The nanobody in this study covered a mixed surface on MOCS2A from Neoheterodontei: a hydrophobic patch of strands and loops, bordered by an acidic loop, a short charged helix and the glycine-rich tail of the chain. Every structure and effect described here was predicted, and none rests on a binding measurement.

Target sequence: MGELVKITVLFFAKSRELVGNKSSELEVKSDVRPTDLLQSIISKHNSLQILSGSLLLSINEDYVDINSEEIVSLKSGDTVAVIPPISGG

Starting binder sequence: EVQLQASGGGLVQAGGSLRLSCAASRSIDDLESMGWYRQAPGKQRELVASIWGGDYKIYPDSVKGRFAISRDNAENTVYLQMNSLKPEDTAVYYCNTEDSDDEEFWGQGTQVTVSS

Predicted complex (target, then binder):
């Protein structure tokens, strides 16, 4: 199991509107599955629950597949962005 | 409503470079996101690059380090600089944007063909 690390979570577009802030700090385990990381963020900012099936993540500007079973490693000071999907018109 | 016009595609040798432009019909200062997607025949449309909140840029691993998205607010234009092009980058490239009301707008595609 990973240690706890402090990350900065950035919110954009609808996610920013629902949370009411551009950013938040969160302590999470350093080794997590992407879906567990997303759920930790939603647990802190439960207004995001209405988008929970649609949200995407970026870690340090790298796009992350929510459905990946691969464990990601986080360090204190890492940035995670919560991005609503663009479905295309 | 935002109308988007993509241009700059063409035929290029592997290892070469192209710059795509996406001109918007109005100011891009307040748009929530701007991005580039591509679709090869028989494939799903995939993200190539996006800008969120005016300066947070996201790239998938397949293009990171080779492609760069940028914007020029004075010209209401978003750019995609593509370097070190590979044949697998061959696709129609589309630009899009999302406004503050979560409405999405798409440009017409521009064809990029990379020959070996």
């Amino acid at each position: 199991m990973g240690e706890l690390v402090k990350i900065t979570v950035l919110f954009f577009a609808k996610s920013r509107e629902l949370v009411g802030n551009k950013s938040s700090e969160l302590e999470v385990k350093s080794d997590v599955r992407p879906t567990d990381l997303l759920q930790s963020i939603i647990s802190k900012h439960n207004s995001l629950q209405i988008l929970s099936g649609s949200l995407l993540l970026s870690i340090n500007e790298d796009y992350v597949d929510i459905n990946s079973e691969e464990i990601v490693s986080l360090k204190s000071g890492d940035t995670v962005a919560v991005i609503p999907p663009i479905s295309g018109g | 409503e935002v109308q988007l016009q993509a241009s700059g595609g063409g035929l290029v040798q592997a290892g070469g470079s192209l710059r795509l432009s996406c001109a918007a019909s109005r100011s891009i200062d307040d748009l929530e996101s701007m991005g580039w997607y591509r679709q090869a025949p028989g494939k799903q449309r995939e993200l190539v690059a996006s800008i969120w909140g005016g300066d947070y840029k996201i790239y998938p691993d397949s293009v990171k380090g080779r492609f760069a998205i940028s914007r020029d607010n004075a010209e209401n234009t978003v750019y995609l600089q593509m370097n070190s092009l590979k044949p697998e980058d061959t696709a129609v490239y589309y630009c899009n944007t999302e406004d503050s009301d979560d409405e999405e707008f798409w440009g017409q595609g521009t064809q990029v063909t990379v020959s070996s």

Residues are numbered sequentially along each chain, not by an antibody scheme. All replacements were in the binder, each made on the running best, which at first was the starting sequence.

## Design 1: Y56K and E104D

Binder Tyr56, in CDR2, lay against target Leu10, Phe12, Glu61 and Ala81, hydrogen bonding to Ser58 and the Glu61 backbone. Binder Glu104, in CDR3, touched target Ile86 and hydrogen bonded to Ser87 and Gly88. Introducing Y56K and E104D decreased predicted affinity. No reliable pose emerged, perhaps because lysine suited the hydrophobic patch poorly or aspartate fell short of the tail.

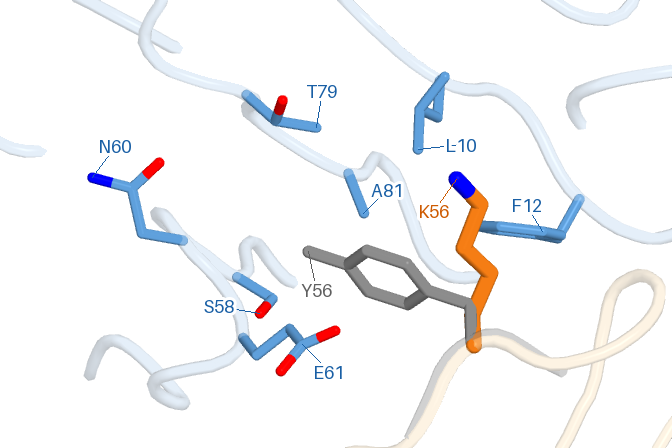
Y56K laid onto the earlier pose near target Leu10, Phe12 and Ser58, with the old side chain gray, the new one orange and target residues blue. Here and below, any dashes link polar atoms that lie close in one sampled model; the discussion ignores those that don't recur across predictions.

## Design 2: D102E

Binder Asp102, in CDR3, touched target Lys14 and sat near the like-charged Glu17. D102E probably left the binder holding the target about as tightly, by prediction. The longer side chain formed a salt bridge with Lys14, but lingering repulsion from Glu17 may have limited its value. The running best stayed.

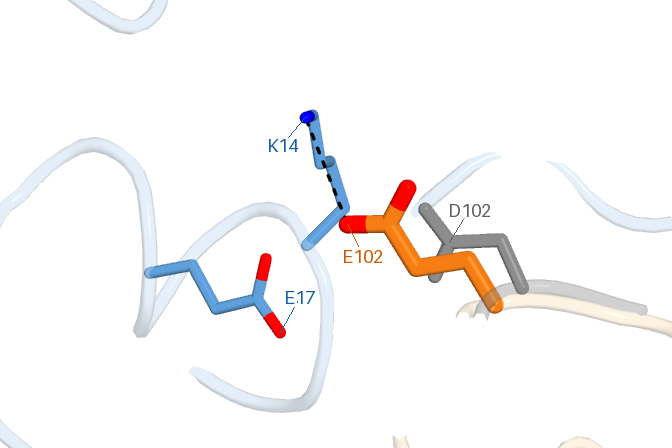
D102E beside target Lys14 and Glu17.

## Design 3: Y56D and Y59G

Binder Tyr56 covered the patch around target Leu10, while Tyr59, also in CDR2, grazed target Glu61 and Tyr63. Carrying Y56D and Y59G, the binder was impaired in predicted binding. Its placement was uncertain. Aspartate may have been unwelcome near target Glu61, and glycine may have loosened the binder's strand.

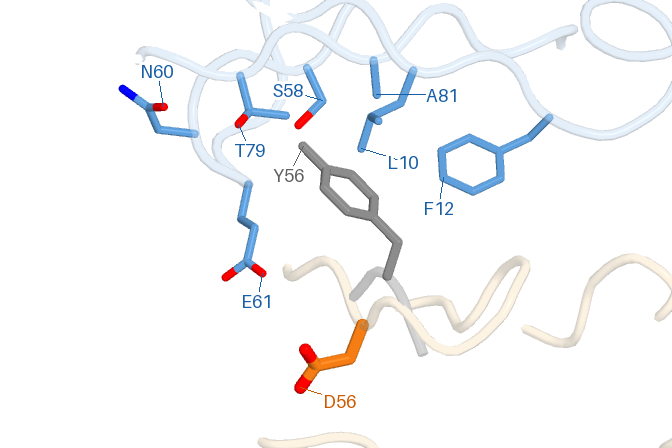
Y56D laid onto the earlier pose near target Leu10, Phe12 and Glu61.

## Design 4: I58H and D102Y

Binder Ile58, in CDR2, rested on target Ser58, Tyr63 and Ile83, and binder Asp102 on target Lys14. Here I58H and D102Y lowered predicted binding. No dependable pose was found. A polar ring might fit poorly among Ile58's largely hydrophobic neighbours, but either replacement could have been responsible.

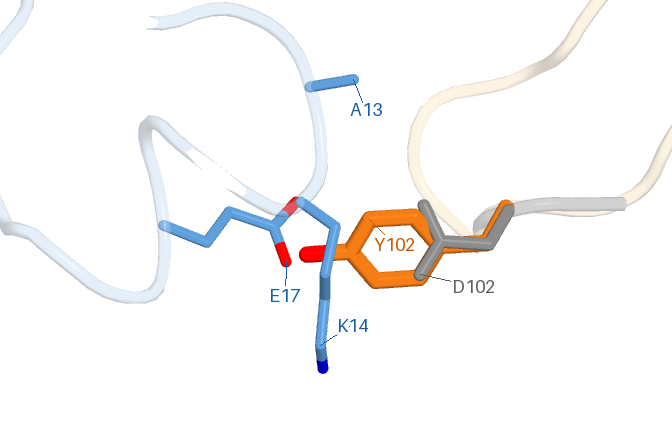
D102Y laid onto the earlier pose near target Ala13, Lys14 and Glu17.

## Design 5: E98M and E104N

Binder Glu98, in CDR3, only brushed target Ile86, while Glu104 bonded to the target's tail. All told, the E98M and E104N variant was predicted to bind far more strongly, and it became the running best.

Met98 lightly touched target Ala13, Pro85 and Ile86, and Asn104 kept a hydrogen bond to Ser87. Binder Tyr59 gained backbone-to-backbone hydrogen bonds with target Glu61 and Tyr63, and binder Asp102 reached target Ala13. Shedding charge beside a nonpolar stretch plausibly helped, since burying a carboxylate is costly, though neither replacement was tested alone.

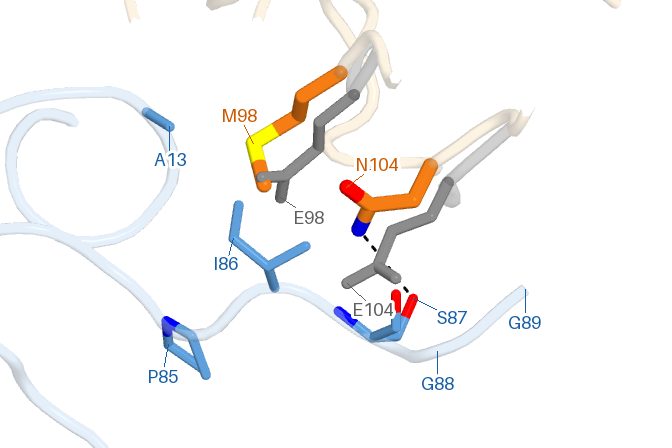
E104N and E98M beside target Ala13, Pro85, Ile86 and Ser87.

## Design 6: I58V and D102E

Binder Ile58 met target Ser58, Tyr63 and Ile83, while binder Asp102 touched target Ala13 and hydrogen bonded to the Lys14 backbone. Per the model, binding after I58V and D102E moved neither up nor down appreciably. Both conservative replacements preserved these contacts, which likely explained the tie. Neither was kept.

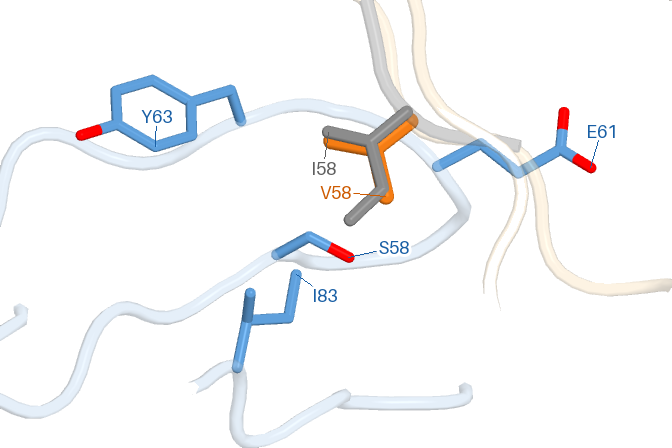
I58V beside target Ser58, Tyr63 and Ile83.

## Design 7: K57N and D102F

Binder Lys57, in CDR2, skimmed target Glu61, and binder Asp102 still lay close to target Glu17. Introducing K57N and D102F increased predicted affinity, and both were carried forward.

Asn57 remained peripheral. Phe102 gave up the backbone hydrogen bond but lay against target Ala13, Lys14 and Glu17, without charge repulsion. Binder Lys64, in the framework, gained a hydrogen bond to the target Asn60 backbone. Either relief near the helix or a subtle adjustment of CDR2 could have accounted for the gain.

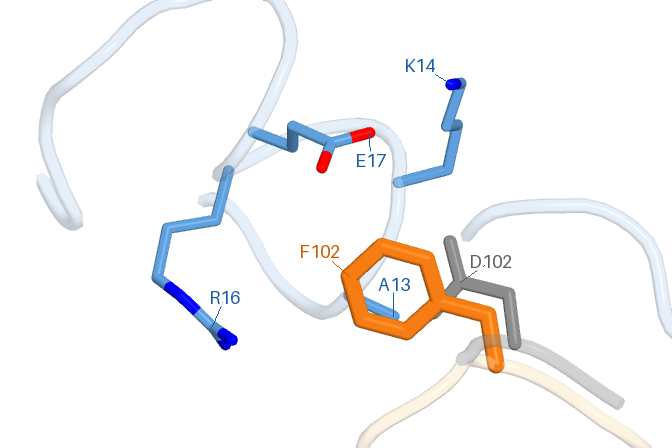
D102F beside target Ala13, Lys14 and Glu17.

## Design 8: I28L and I58V

Binder Ile28, in CDR1, had no lasting target contact, whereas Ile58 sat against target Tyr63 and its neighbours. The model suggested that I28L and I58V probably left binding about as tight. Leu28 stayed clear, Val58 lost target Ile83, and binder Trp106 lost a hydrogen bond to the target Ser87 backbone. These losses apparently mattered little, and the running best stood.

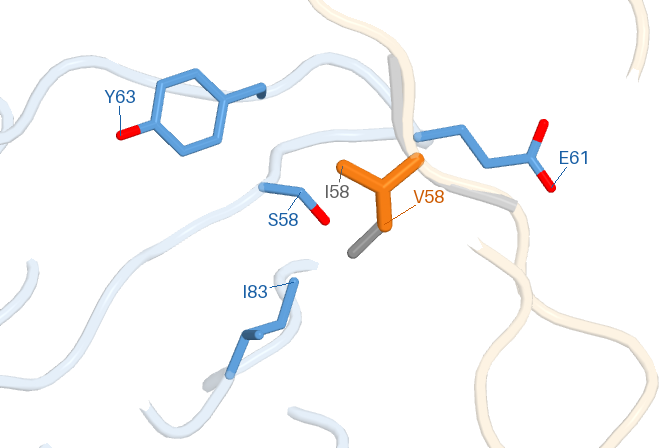
I58V near target Ser58, Tyr63 and Ile83.

## Design 9: F102I and N104D

Binder Phe102 leaned on the target helix, and Asn104 now only grazed target Ile86 and Ser87. Carrying F102I and N104D, the binder was predicted to be impaired relative to the running best.

Ile102 lost target Lys14, while Asp104 hydrogen bonded to target Ser87. Binder Tyr59 and Lys64 lost their bonds to target Glu61 and Asn60, respectively. New bonds at the tail apparently could not offset losses elsewhere.

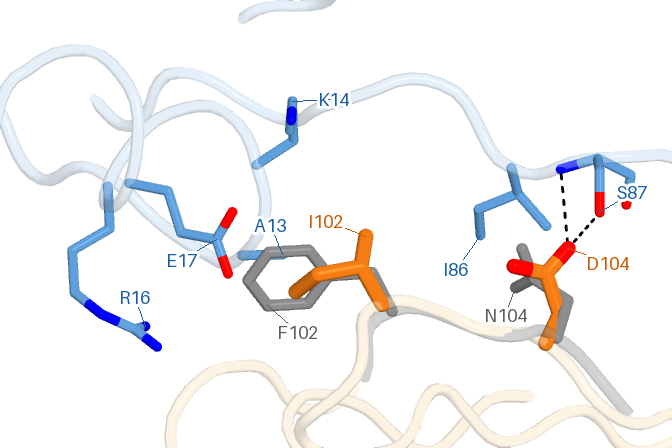
F102I and N104D beside target Ala13, Lys14, Glu17 and Ser87.

## Design 10: E32D and N57L

Binder Glu32, in CDR1, touched target Ala13 and formed a salt bridge with Arg16, while binder Asn57 brushed target Glu61. Here E32D and N57L lowered computed binding. Both positions kept their contacts, although binder Lys64 lost its bond to target Asn60. The contacts offered no clear explanation.

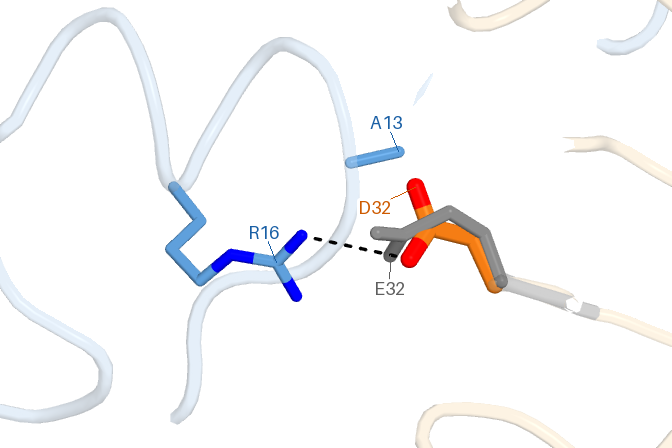
E32D beside target Ala13 and Arg16.

## Design 11: N57L and F102D

Binder Asn57 lay at the edge of target Glu61, and Phe102 against target Ala13, Lys14 and Glu17. All told, the N57L and F102D variant bound more weakly in the model.

Asp102 regained the bond to the target Lys14 backbone, along with its closeness to Glu17. Binder Arg45 bonded to the target Gly89 backbone, but binder Lys64 again lost target Asn60. Repulsion may have contributed, and N57L, shared with the previous design, was also suspect.

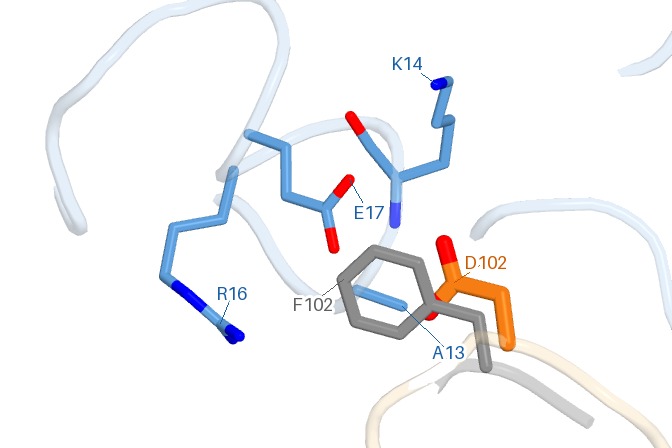
F102D beside target Ala13, Lys14 and Glu17.

## Design 12: Y56I and N57D

Binder Tyr56 combined hydrophobic contact with a hydrogen bond to target Ser58, while binder Asn57 skimmed target Glu61. Per the model, binding after Y56I and N57D moved sharply downward, with no trustworthy pose. Isoleucine's side chain cannot hydrogen bond, and aspartate may have been repelled by the acidic loop.

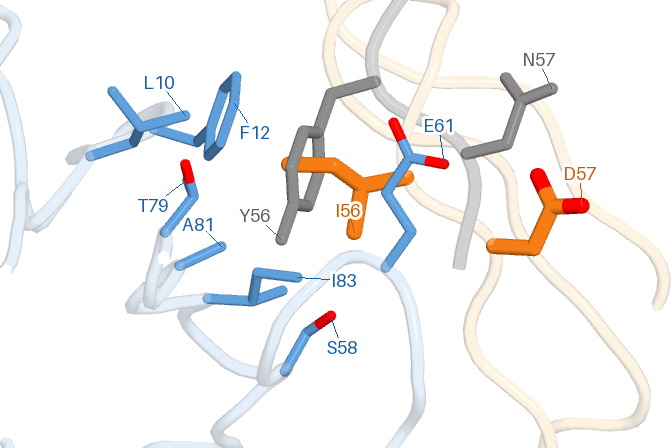
Y56I and N57D near target Leu10, Phe12, Ser58 and Glu61.

## Design 13: G53A and Y59E

Binder Gly53, in CDR2, grazed target Phe12, and the Tyr59 backbone paired with target Glu61 and Tyr63. Introducing G53A and Y59E decreased the expected affinity. Ala53 still grazed Phe12, but Glu59 lost the bond to Tyr63, and binder Lys64 its bond to target Asn60. Added negative charge beside the acidic loop may have disturbed the pairing.

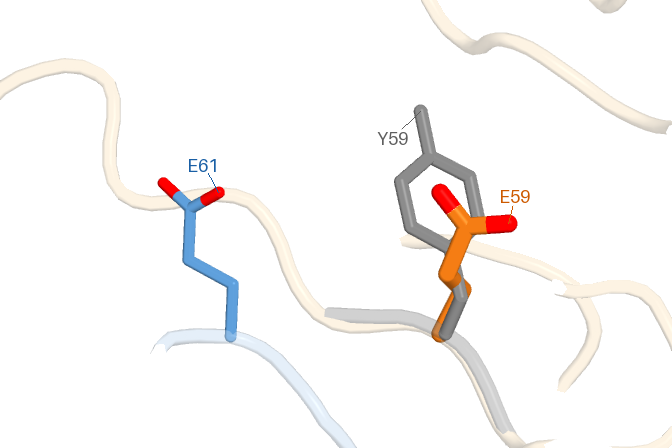
Y59E beside target Glu61.

## Design 14: Y56H and N57R

Binder Tyr56 spanned target Leu10, Phe12, Glu61 and Ala81, with binder Asn57 at the rim. Y56H and N57R probably left the binder holding less tightly, according to the prediction.

His56 touched only target Phe12 and Ala81 and made no hydrogen bonds. Arg57 formed no salt bridge with target Glu61, and binder Lys64 lost target Asn60. The thinner contact may have been costly, but the pair did not reveal which replacement caused it.

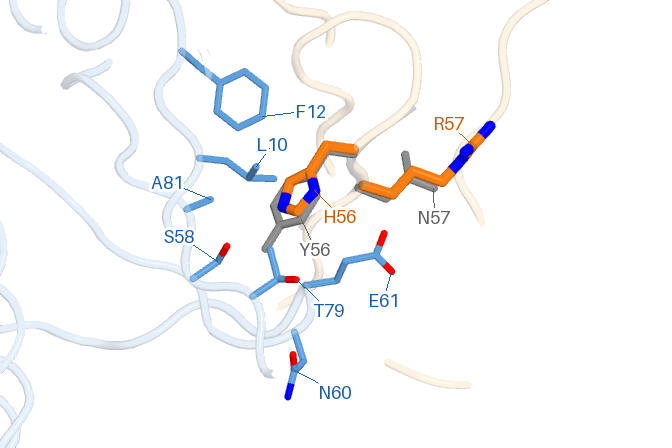
Y56H and N57R near target Phe12, Glu61 and Ala81.

## Design 15: Y56N and Y59A

Binder Tyr56 occupied the patch by target Leu10, and Tyr59 bonded through its backbone to the acidic loop. Carrying Y56N and Y59A, the binder was severely impaired in predicted binding. It had no credible pose, possibly because removing both rings left CDR2 with too little surface and support.

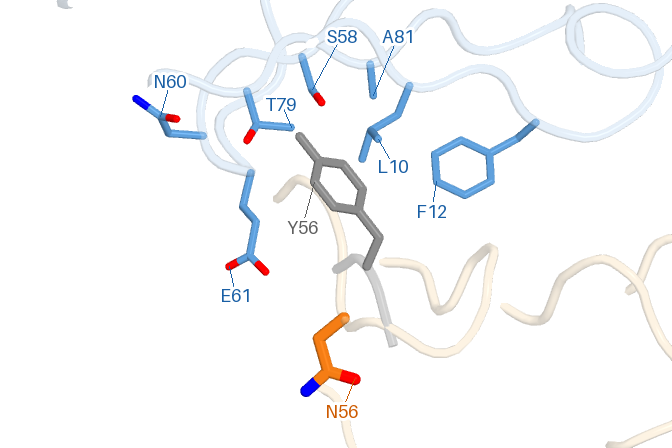
Y56N laid onto the earlier pose near target Leu10, Phe12 and Ser58.

## Design 16: I58V and F102E

Binder Ile58 contacted target Ser58, Tyr63 and Ile83, and binder Phe102 rested on the target helix. Here I58V and F102E raised predicted binding, giving a new running best.

Val58 lost Ile83. Glu102 touched target Ala13 and Pro84 and bonded to the Lys14 backbone, no longer close to Glu17. Binder Glu32 gained target Phe12, and binder Met98 gained target Pro84. Since valine had appeared neutral before, the repositioned glutamate was the likelier contributor. This sequence differed from design 6 only by K57N, suggesting that Asn57 also helped despite its slight contact.

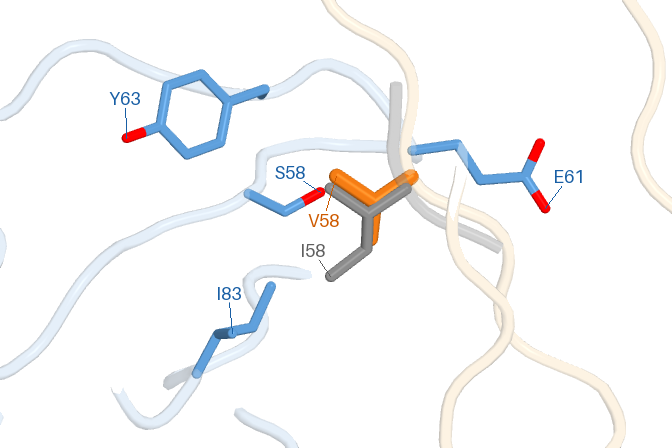
I58V near target Ser58, Tyr63 and Ile83.

## Design 17: Y56H

Binder Tyr56 touched target Leu10, Phe12, Ser58, Glu61 and Ala81, hydrogen bonding to Ser58 and the Glu61 backbone. All told, the Y56H variant was predicted to bind more strongly, and it was kept.

His56 met target Leu10, Asn60 and Ala81, retained the Ser58 bond and bonded to the Asn60 backbone. A compact ring that both packs and hydrogen bonds seemed to suit this partly polar site. The decline in design 14 may therefore have reflected Arg57, or the different residues then at binder positions 58 and 102.

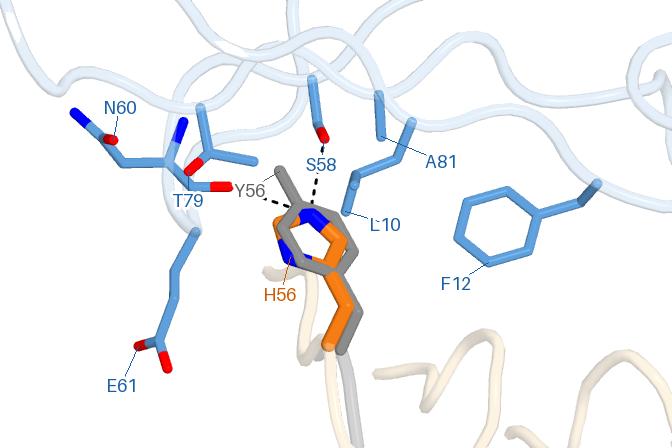
Y56H beside target Leu10, Ser58, Asn60 and Ala81.

## The resulting binder

Design 17 was the overall best, with a confidently modelled interface and far stronger predicted binding than the start. It carried Y56H, K57N, I58V, E98M, D102E and E104N.

Final sequence: EVQLQASGGGLVQAGGSLRLSCAASRSIDDLESMGWYRQAPGKQRELVASIWGGDHNVYPDSVKGRFAISRDNAENTVYLQMNSLKPEDTAVYYCNTMDSDEENFWGQGTQVTVSS

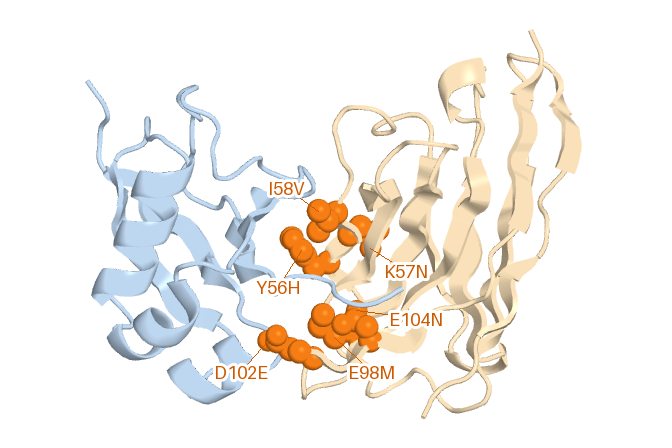
The final complex, with the target pale blue, the binder pale orange and side chains that differ from the start as orange spheres.

## What this target wants

The predictions favored a hydrophobic centre. Binder Trp52 covered target Phe12, Ile83, Pro84 and Ile86, while binder Tyr37, Leu47 and Trp106 met target Ile86, Tyr63 and the tail, respectively. None of these was varied, so their importance was inferred from contacts.

In CDR2, the predictions favored a hydrogen-bonding ring at 56, asparagine at 57, valine or isoleucine at 58, and tyrosine at 59, its backbone paired with the acidic loop. In CDR3, they favored uncharged methionine and asparagine together at 98 and 104, and, with Asn57 present, glutamate at 102 reaching the target Lys14 backbone. Binder Glu32 and Lys64 supplied salt bridges to target Arg16 and Asp62.

The predictions argued against losing the ring at binder position 56, replacing Tyr59, placing leucine, arginine or aspartate at 57, or putting aspartate at 104. Each of these came paired with another replacement, so they remain cautions rather than isolated effects.